The starting design is a 91-residue minibinder against a ChbG/HpnK family deacetylase from Pseudomonadota. All structures and effects on binding described here are computed predictions, not laboratory measurements.

Target sequence: MKLIICADDFAQSPSIDAAIVRLIENNRLTAASCMVNSPHWASSAKLLTSDIRDKAHIGLHLDFTLFGYRYPHGILTLLSLLRCLPKASIQNSIEHQLNQFEVALGTQPDYVDGHQHVHQLPQIRQVLLAVLKQRYHHQLPWIRIAKPNDESGIKGRIIKMLGASALEREAKQLGFKCSNVLLGVYNFSGDVQDYKKRLIDWATQAKHSVGTSVLMCHPAVAAAEGYINDPIYPARVNEFSVLNSDAFATIFNDVKIVREP

Starting design: MEELKEQVREEIERLENSGDLSSKSTRNFIAFLKSTLRSLERLETDDEDEIVGLTYFITQMIDGFRKTGVFTAESFFEAFKSHGGEKIYFY

The predicted pose of the binder on its target:
Amino acid sequence: MKLIICADDFAQSPSIDAAIVRLIENNRLTAASCMVNSPHWASSAKLLTSDIRDKAHIGLHLDFTLFGYRYPHGILTLLSLLRCLPKASIQNSIEHQLNQFEVALGTQPDYVDGHQHVHQLPQIRQVLLAVLKQRYHHQLPWIRIAKPNDESGIKGRIIKMLGASALEREAKQLGFKCSNVLLGVYNFSGDVQDYKKRLIDWATQAKHSVGTSVLMCHPAVAAAEGYINDPIYPARVNEFSVLNSDAFATIFNDVKIVREP
Amino acid sequence: MEELKEQVREEIERLENSGDLSSKSTRNFIAFLKSTLRSLERLETDDEDEIVGLTYFITQMIDGFRKTGVFTAESFFEAFKSHGGEKIYFY
Repeated sequence: MKLIICADDFAQSPSIDAAIVRLIENNRLTAASCMVNSPHWASSAKLLTSDIRDKAHIGLHLDFTLFGYRYPHGILTLLSLLRCLPKASIQNSIEHQLNQFEVALGTQPDYVDGHQHVHQLPQIRQVLLAVLKQRYHHQLPWIRIAKPNDESGIKGRIIKMLGASALEREAKQLGFKCSNVLLGVYNFSGDVQDYKKRLIDWATQAKHSVGTSVLMCHPAVAAAEGYINDPIYPARVNEFSVLNSDAFATIFNDVKIVREP
Repeated sequence: MEELKEQVREEIERLENSGDLSSKSTRNFIAFLKSTLRSLERLETDDEDEIVGLTYFITQMIDGFRKTGVFTAESFFEAFKSHGGEKIYFY
């Protein structure tokens, strides 16, 4: 009955950073993954103090679609499936993101996941695992497997079909520890009460799951500028509100919240 | 996979025989399908998840072009980002 509660998109904006730090300080999150190609990364990284890192694992949120060397998500996905991505460019981007992580934080990532789950895609997953094994052979980071269950609807089925089982198999064969079920998949619709109901359902699913589940979330504090160019920003504010609320302890009282698989 | 290749071949033939070949969008979409078919012919996979994913994305592209007649990088994203009339945010 083990659960990692993981916030995605650290460094994407100051309002996201503020929410993640507050939630870690309040013992609501045990993991956060970072977008190191963000123009905010250098300043955002300063927020990840030793006190924060004592409470939560800090990962790389591998990015090929939002910052830096980027592709539109649909094009990346199709080219990956057709094996038409330029391997050297993929490797250079992965190496650069890991370098930016280490320069700012002084350590390797505790774990790796992907923005829009790109770390699972063909070509990308193979290059990623090879780079991680070569760099961190003595202490491998764990790998988040984005394997939603059948209750996650069409979005979850798409995420799972785009490489989840292959990433899990290939990572385990190379000695990486992996998470199990991905929870937190929804269409970013609804209000605070709807998100609370979703958390209750996900906590129940985690209670009955084998291995270590990951509940991903995408919180932000309210800020006027956040609503510009972020289509899920209202959902981020709802997520922060519920996760930071007194209901958290009741919702998750039957699961063991951990930092790693 | 052979079913997907045949679906793509049939759509190329349909567009070349009945499509508006004076349209740059139609010519570009035909070129995209031909390039995709060459990639499928070289691809050696029997992974069912990959075949389902390829079929889903390629079918979405074909259906989107049939509905709109527009093939640009932007139209590709709009066809890919929606299912049943709802936008999907892959986060």

The binder sits on the target through three helices and a C-terminal tail. Helices 2 and 3 cover a hydrophobic patch formed by target L78, L81 and L82, beside which binder E50 makes salt bridges with target R83 and R125. Helix 3 also reaches target I158 and M161, while helix 4 lies along target P72 to I75. In the tail, Y89 and Y91 form backbone hydrogen bonds with target K155 and rest against target F188 and I232.

Each mutant is compared with its parent, the best design up to that point.

## Mutant 1: positions 73 and 77

Helix 4 takes A to Y at position 73 and F to S at position 77, and the mutant comes out ahead in the prediction. A73 has no stable partner, whereas Y73 lies against target P72, which the small S77 now only grazes. The tyrosine may take over the role of the lost phenylalanine ring, though neither substitution can be credited alone. Both are carried forward.

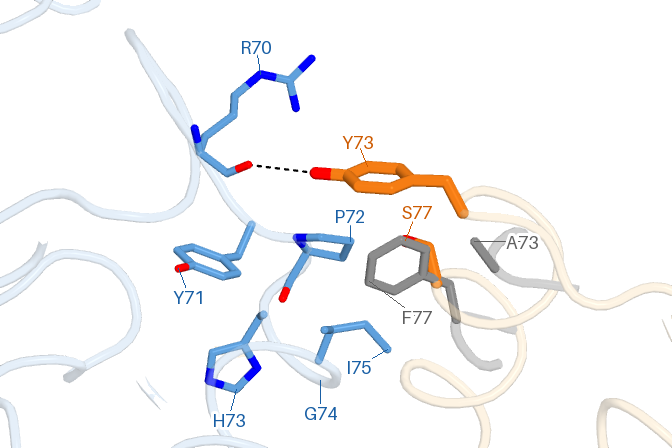
A to Y at position 73 and F to S at position 77 near target P72 to I75, with old side chains gray, new ones orange and target residues blue. Here and below, any dashes link polar atoms that lie close in one sampled model; only those that persist from model to model count as bonds in the text.

## Mutant 2: position 54

L to A at position 54, in helix 3, is predicted to be harmful. The leucine spans target L81 and L82, but alanine hardly reaches L81, and binder M61 also loses target L78. A methyl group probably leaves too much of this hydrophobic patch uncovered. The parent stays.

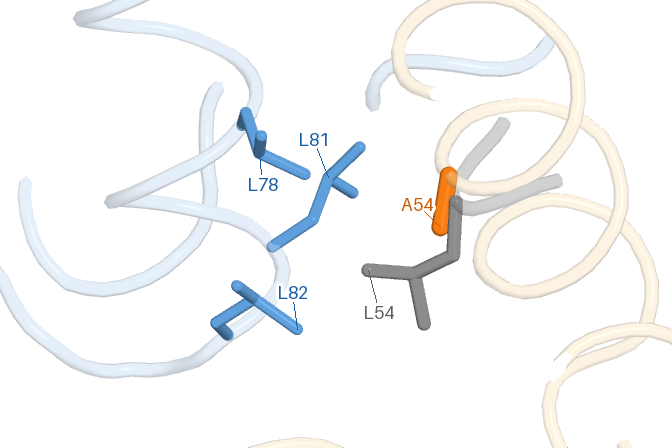
L to A at position 54, with target L78, L81 and L82.

## Mutant 3: positions 43 and 88

Combining L to R at position 43 with I to V at position 88 gives a mutant that is inferior by the score. In the loop after helix 2, L43 rests against target R83. Arginine gains a hydrogen bond to the backbone of target L81 but brings its positive charge close to R83. Tail residue 88 touches target K155 either way, so repulsion is the likelier cause, although the pair does not isolate it. Neither substitution is kept.

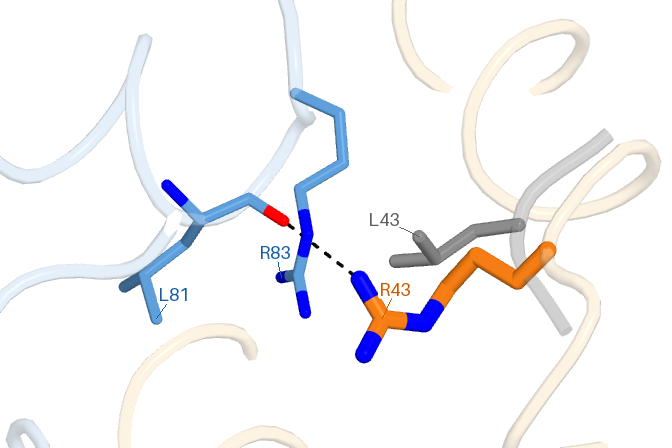
L to R at position 43, beside target L81 and R83.

## Mutant 4: positions 43 and 90

With L to A at position 43 and F to G at position 90, the modelled interface deteriorates sharply. In the parent, L43 meets target R83, and the tail's F90 lies among target H73, K155 and I158. The mutant cannot be placed reliably on the target, so its contacts are unknown. Lost hydrophobic bulk at either site, or a tail loosened by glycine, could be responsible. The parent stands.

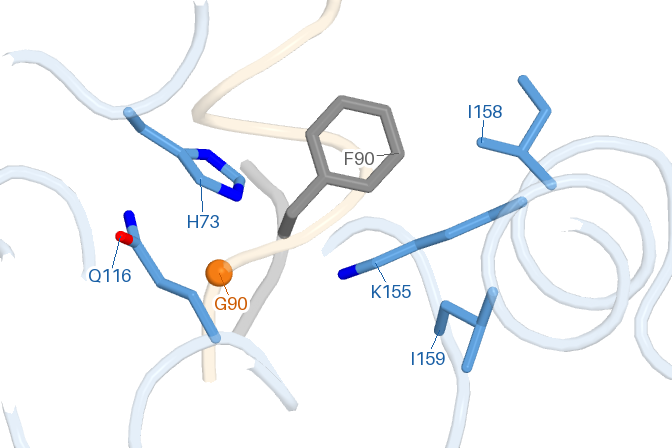
F to G at position 90, among target H73, K155 and I158.

## Mutant 5: position 57

F to V at position 57, in helix 3, is expected to help. Phenylalanine touches target G74, T77, L78 and L162, while valine keeps only L78. However, binder F80 gains target H73 and T77, and binder E50 recovers a salt bridge to target R125 that the parent lacks. The smaller side chain may let its neighbours settle more closely. This mutant becomes the parent.

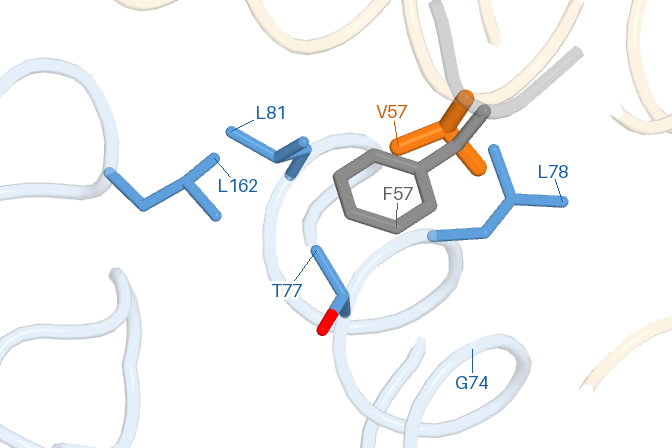
F to V at position 57, with target G74, T77, L78 and L162.

## Mutant 6: positions 39 and 40

Helix 2 takes S to I at position 39 and L to V at position 40, and the mutant comes out behind in the prediction. Both original residues touch target L82; I39 still does, but the shorter V40 scarcely reaches it. Binder E50 loses target L81 and R125, and binder I58 loses target L78. Adjacent beta-branched residues may suit this helix poorly, but their effects cannot be separated here. Both are dropped.

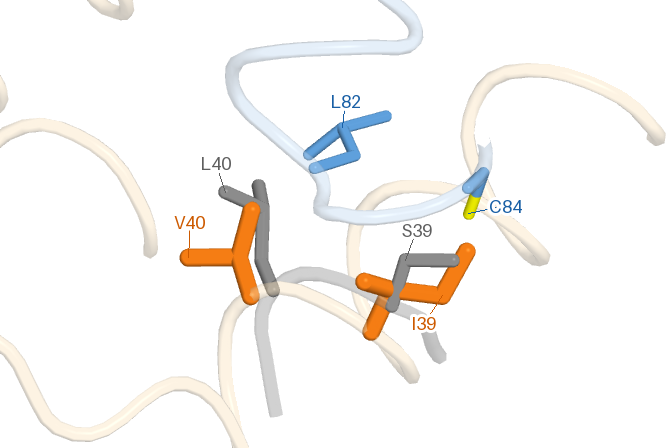
S to I at position 39 and L to V at position 40, near target L82 and C84.

## Mutant 7: position 43

On its own, L to R at position 43 is predicted to be very harmful. The leucine's contact with target R83 gives way to a close approach of like charges, and binder E50 loses its bridge to target R125. This supports the inference that the target's arginines disfavor another positive charge nearby. L43 remains.

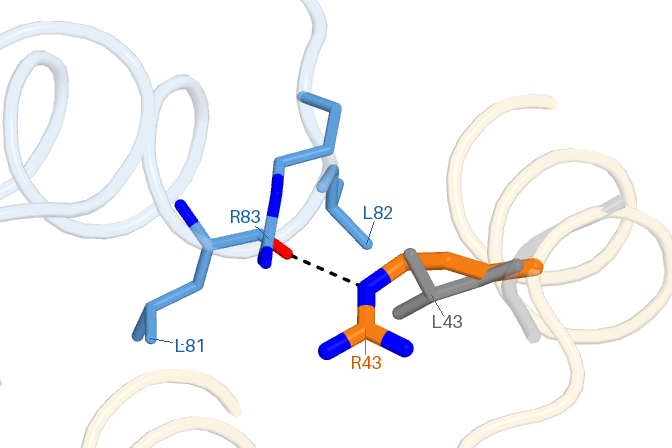
L to R at position 43, with target L81, L82 and R83.

## Mutant 8: position 54

L to V at position 54 is predicted to be harmless, though no improvement. Valine holds target L81 and gives up L82, while binder F80 gains target L162. Binder E50 loses target L81 and R125, so those contacts appear dispensable here. Valine seems to supply enough hydrophobic bulk where alanine, in an earlier parent, does not. The parent keeps its leucine.

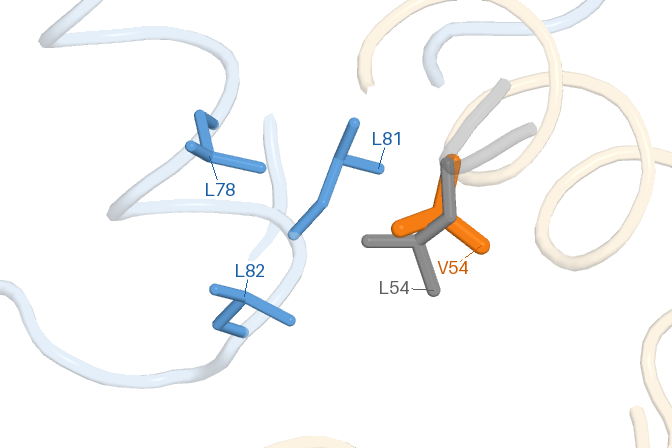
L to V at position 54, facing target L78, L81 and L82.

## Mutant 9: position 39

Taken alone, S to I at position 39 is inferior by the score. Either side chain touches target L82, and the only contact lost is between binder I58 and target L78. The bulkier residue may shift the helices, but the contacts give little explanation. S39 is retained.

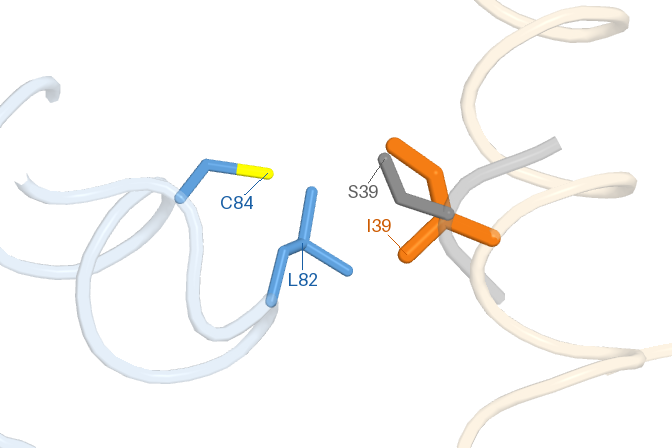
S to I at position 39, near target L82 and C84.

## Mutant 10: position 89

In the tail, Y to W at position 89 is expected to hurt. Tyrosine lies against target F188, P231 and I232 and makes a backbone hydrogen bond with target K155. Tryptophan gives up these interactions and leans on K155 and I158 instead, while binder F80 loses target H73 and T77. The larger ring probably does not fit the tyrosine's site, and the parent is unchanged.

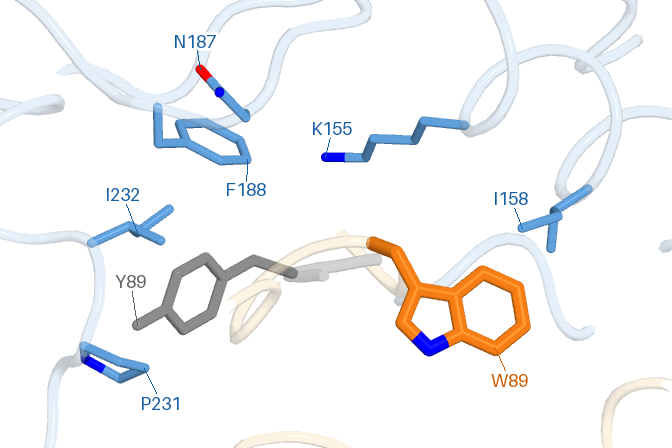
Y to W at position 89, with target K155, I158, F188, P231 and I232.

## Mutant 11: position 40

L to I at position 40 comes out about level in the prediction. Isoleucine only brushes target L82, which leucine contacts fully, and binder I58 loses target L78. Neither loss appears costly here, so the I58 contact alone is unlikely to explain the setback at position 39. The parent retains L40.

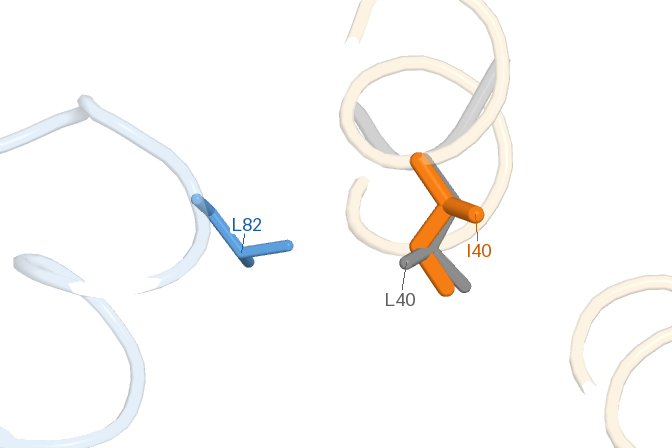
L to I at position 40, beside target L82.

## Mutant 12: position 73

The modelled interface holds steady with Y to E at position 73. Both residues touch target P72 and I75, glutamate presumably through the nonpolar stem of its side chain. An aromatic ring therefore seems unnecessary at this point on helix 4. With no gain, Y73 stays.

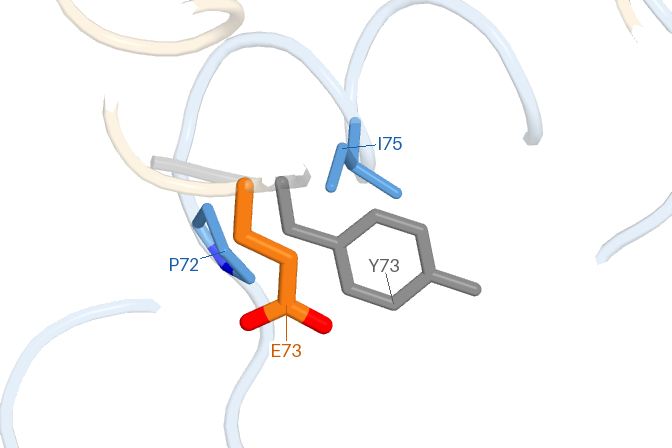
Y to E at position 73, next to target P72 and I75.

## Mutant 13: position 40

L to F at position 40 comes out behind in the prediction. Phenylalanine keeps the contact with target L82, while binder I58 loses target L78. The tolerated isoleucine causes that same loss, so the contacts do not explain the difference; the ring may simply be too bulky. The substitution is set aside.

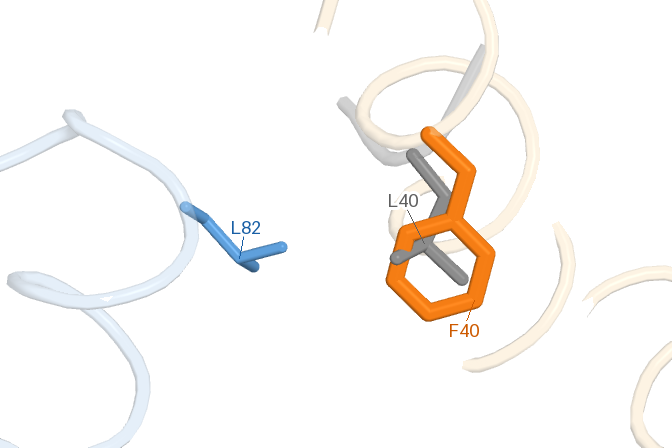
L to F at position 40, beside target L82.

## Mutant 14: position 76

With F to A at position 76, in helix 4, the modelled interface improves. The ring covers target G74, I75 and L78, whereas alanine just skims I75. Other binder residues fill in: F32 reaches target I75, M61 reaches target G74, and L43 meets target L82. As at position 57, removing a large ring plausibly lets the binder sit closer. This mutant becomes the parent.

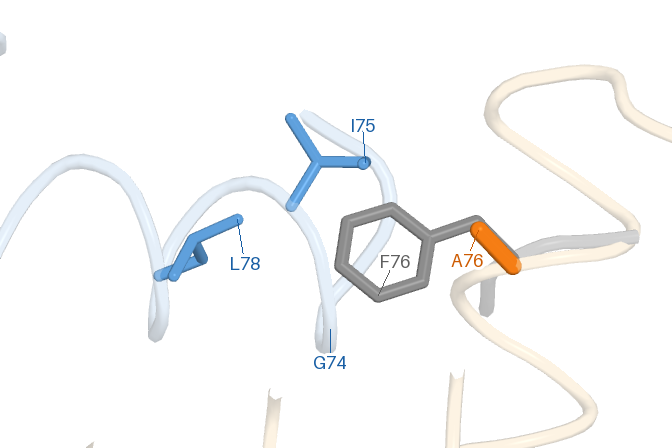
F to A at position 76, with target G74, I75 and L78.

## Mutant 15: position 50

E to N at position 50, in helix 3, is about equal to the parent by the score. Glutamate touches target L81 and forms salt bridges with target R83 and R125. Asparagine instead hydrogen-bonds to R83 and the backbone of L81, suggesting that a neutral polar group can stand in for the charge. E50 is kept.

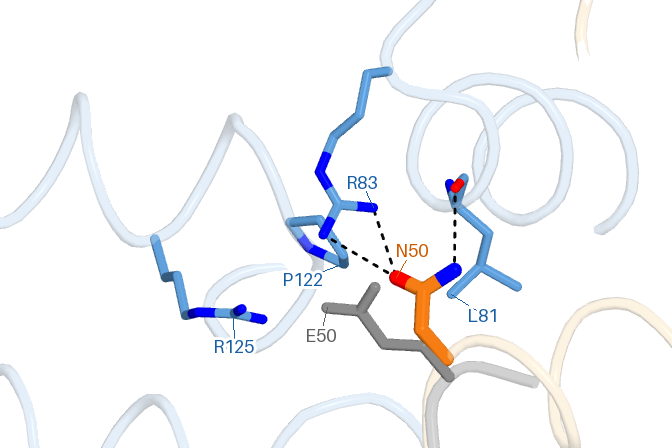
E to N at position 50, among target L81, R83, P122 and R125.

## Mutant 16: positions 77 and 91

Together, S to L at position 77 and Y to N at position 91 are expected to hurt badly. In this parent, S77 touches target P72 and hydrogen-bonds to the backbone of target H73 and G74; leucine has no hydroxyl and makes only glancing contact. N91 keeps the backbone bond with target K155 and contacts with target F188, H218 and I232, but loses H115 and Q116. Either substitution could account for the drop, and neither is adopted.

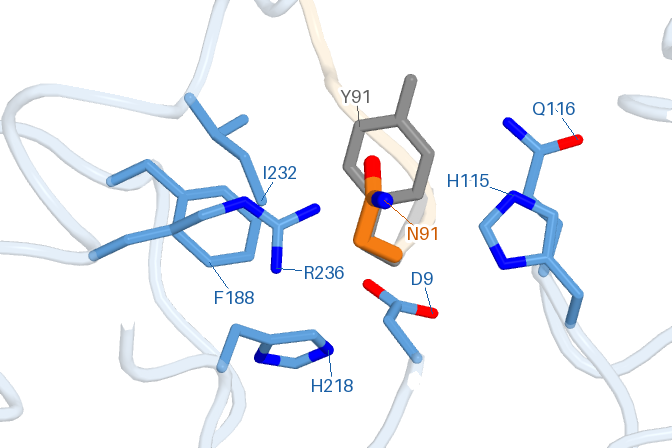
Y to N at position 91, with target H115, Q116, F188, H218 and I232.

## Mutant 17: positions 50 and 90

Pairing E to F at position 50 with F to Y at position 90 leaves the mutant far behind in the prediction. F50 still touches target L81 but cannot form salt bridges with the arginines. Y90 keeps target H73 and I158 and loses K155. Binder F32, D49 and M61 also lose target I75, M161 and G74, respectively. A nonpolar ring beside the arginines, an added hydroxyl in the tail, or both may unsettle the fit. The parent stands.

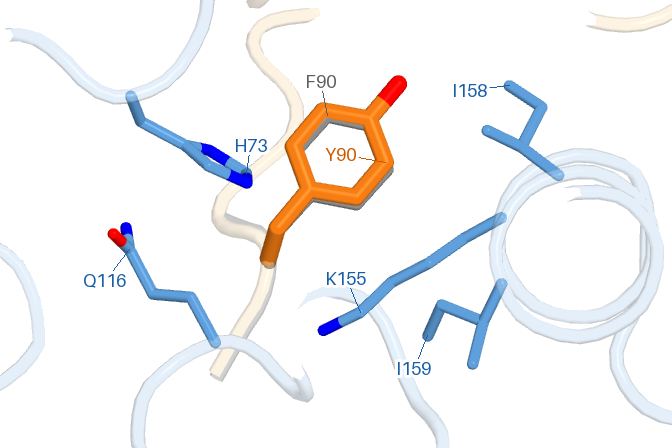
F to Y at position 90, among target H73, K155 and I158.

## The best design and what the target favors

Mutant 14 is the best overall, far superior to the start by the score, with a confidently predicted interface. It carries F to V at position 57, A to Y at position 73, F to A at position 76 and F to S at position 77.

Final design: MEELKEQVREEIERLENSGDLSSKSTRNFIAFLKSTLRSLERLETDDEDEIVGLTYVITQMIDGFRKTGVFTYESASEAFKSHGGEKIYFY

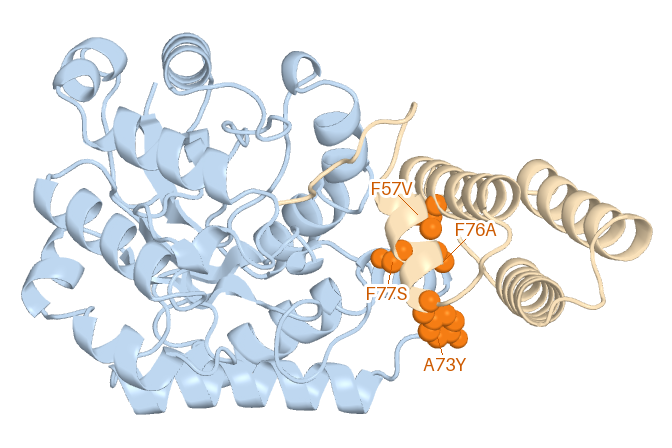
The final complex, with the target pale blue, the binder pale orange and side chains that differ from the start as orange spheres.

Over target L78, L81 and L82, the predictions favor medium-sized aliphatic side chains: L or I at binder position 40, L or V at 54, and V at 57. They disfavor alanine at 54, phenylalanine at 40 and isoleucine in place of S39. Along target P72 to I75, they favor a small residue at binder position 76, and the best design has a serine at 77 that bonds to the target backbone. Position 73 accepts Y or E.

Near target R83 and R125, the predictions favor leucine at binder position 43 and a polar partner, E or N, at 50. Arginine at 43 is best avoided. The binder's aromatic tail of Y89, F90 and Y91 carries the modelled interface around target K155, I158, F188 and I232, and is best left intact: every mutant that alters these residues falls behind, although only position 89 is tested alone.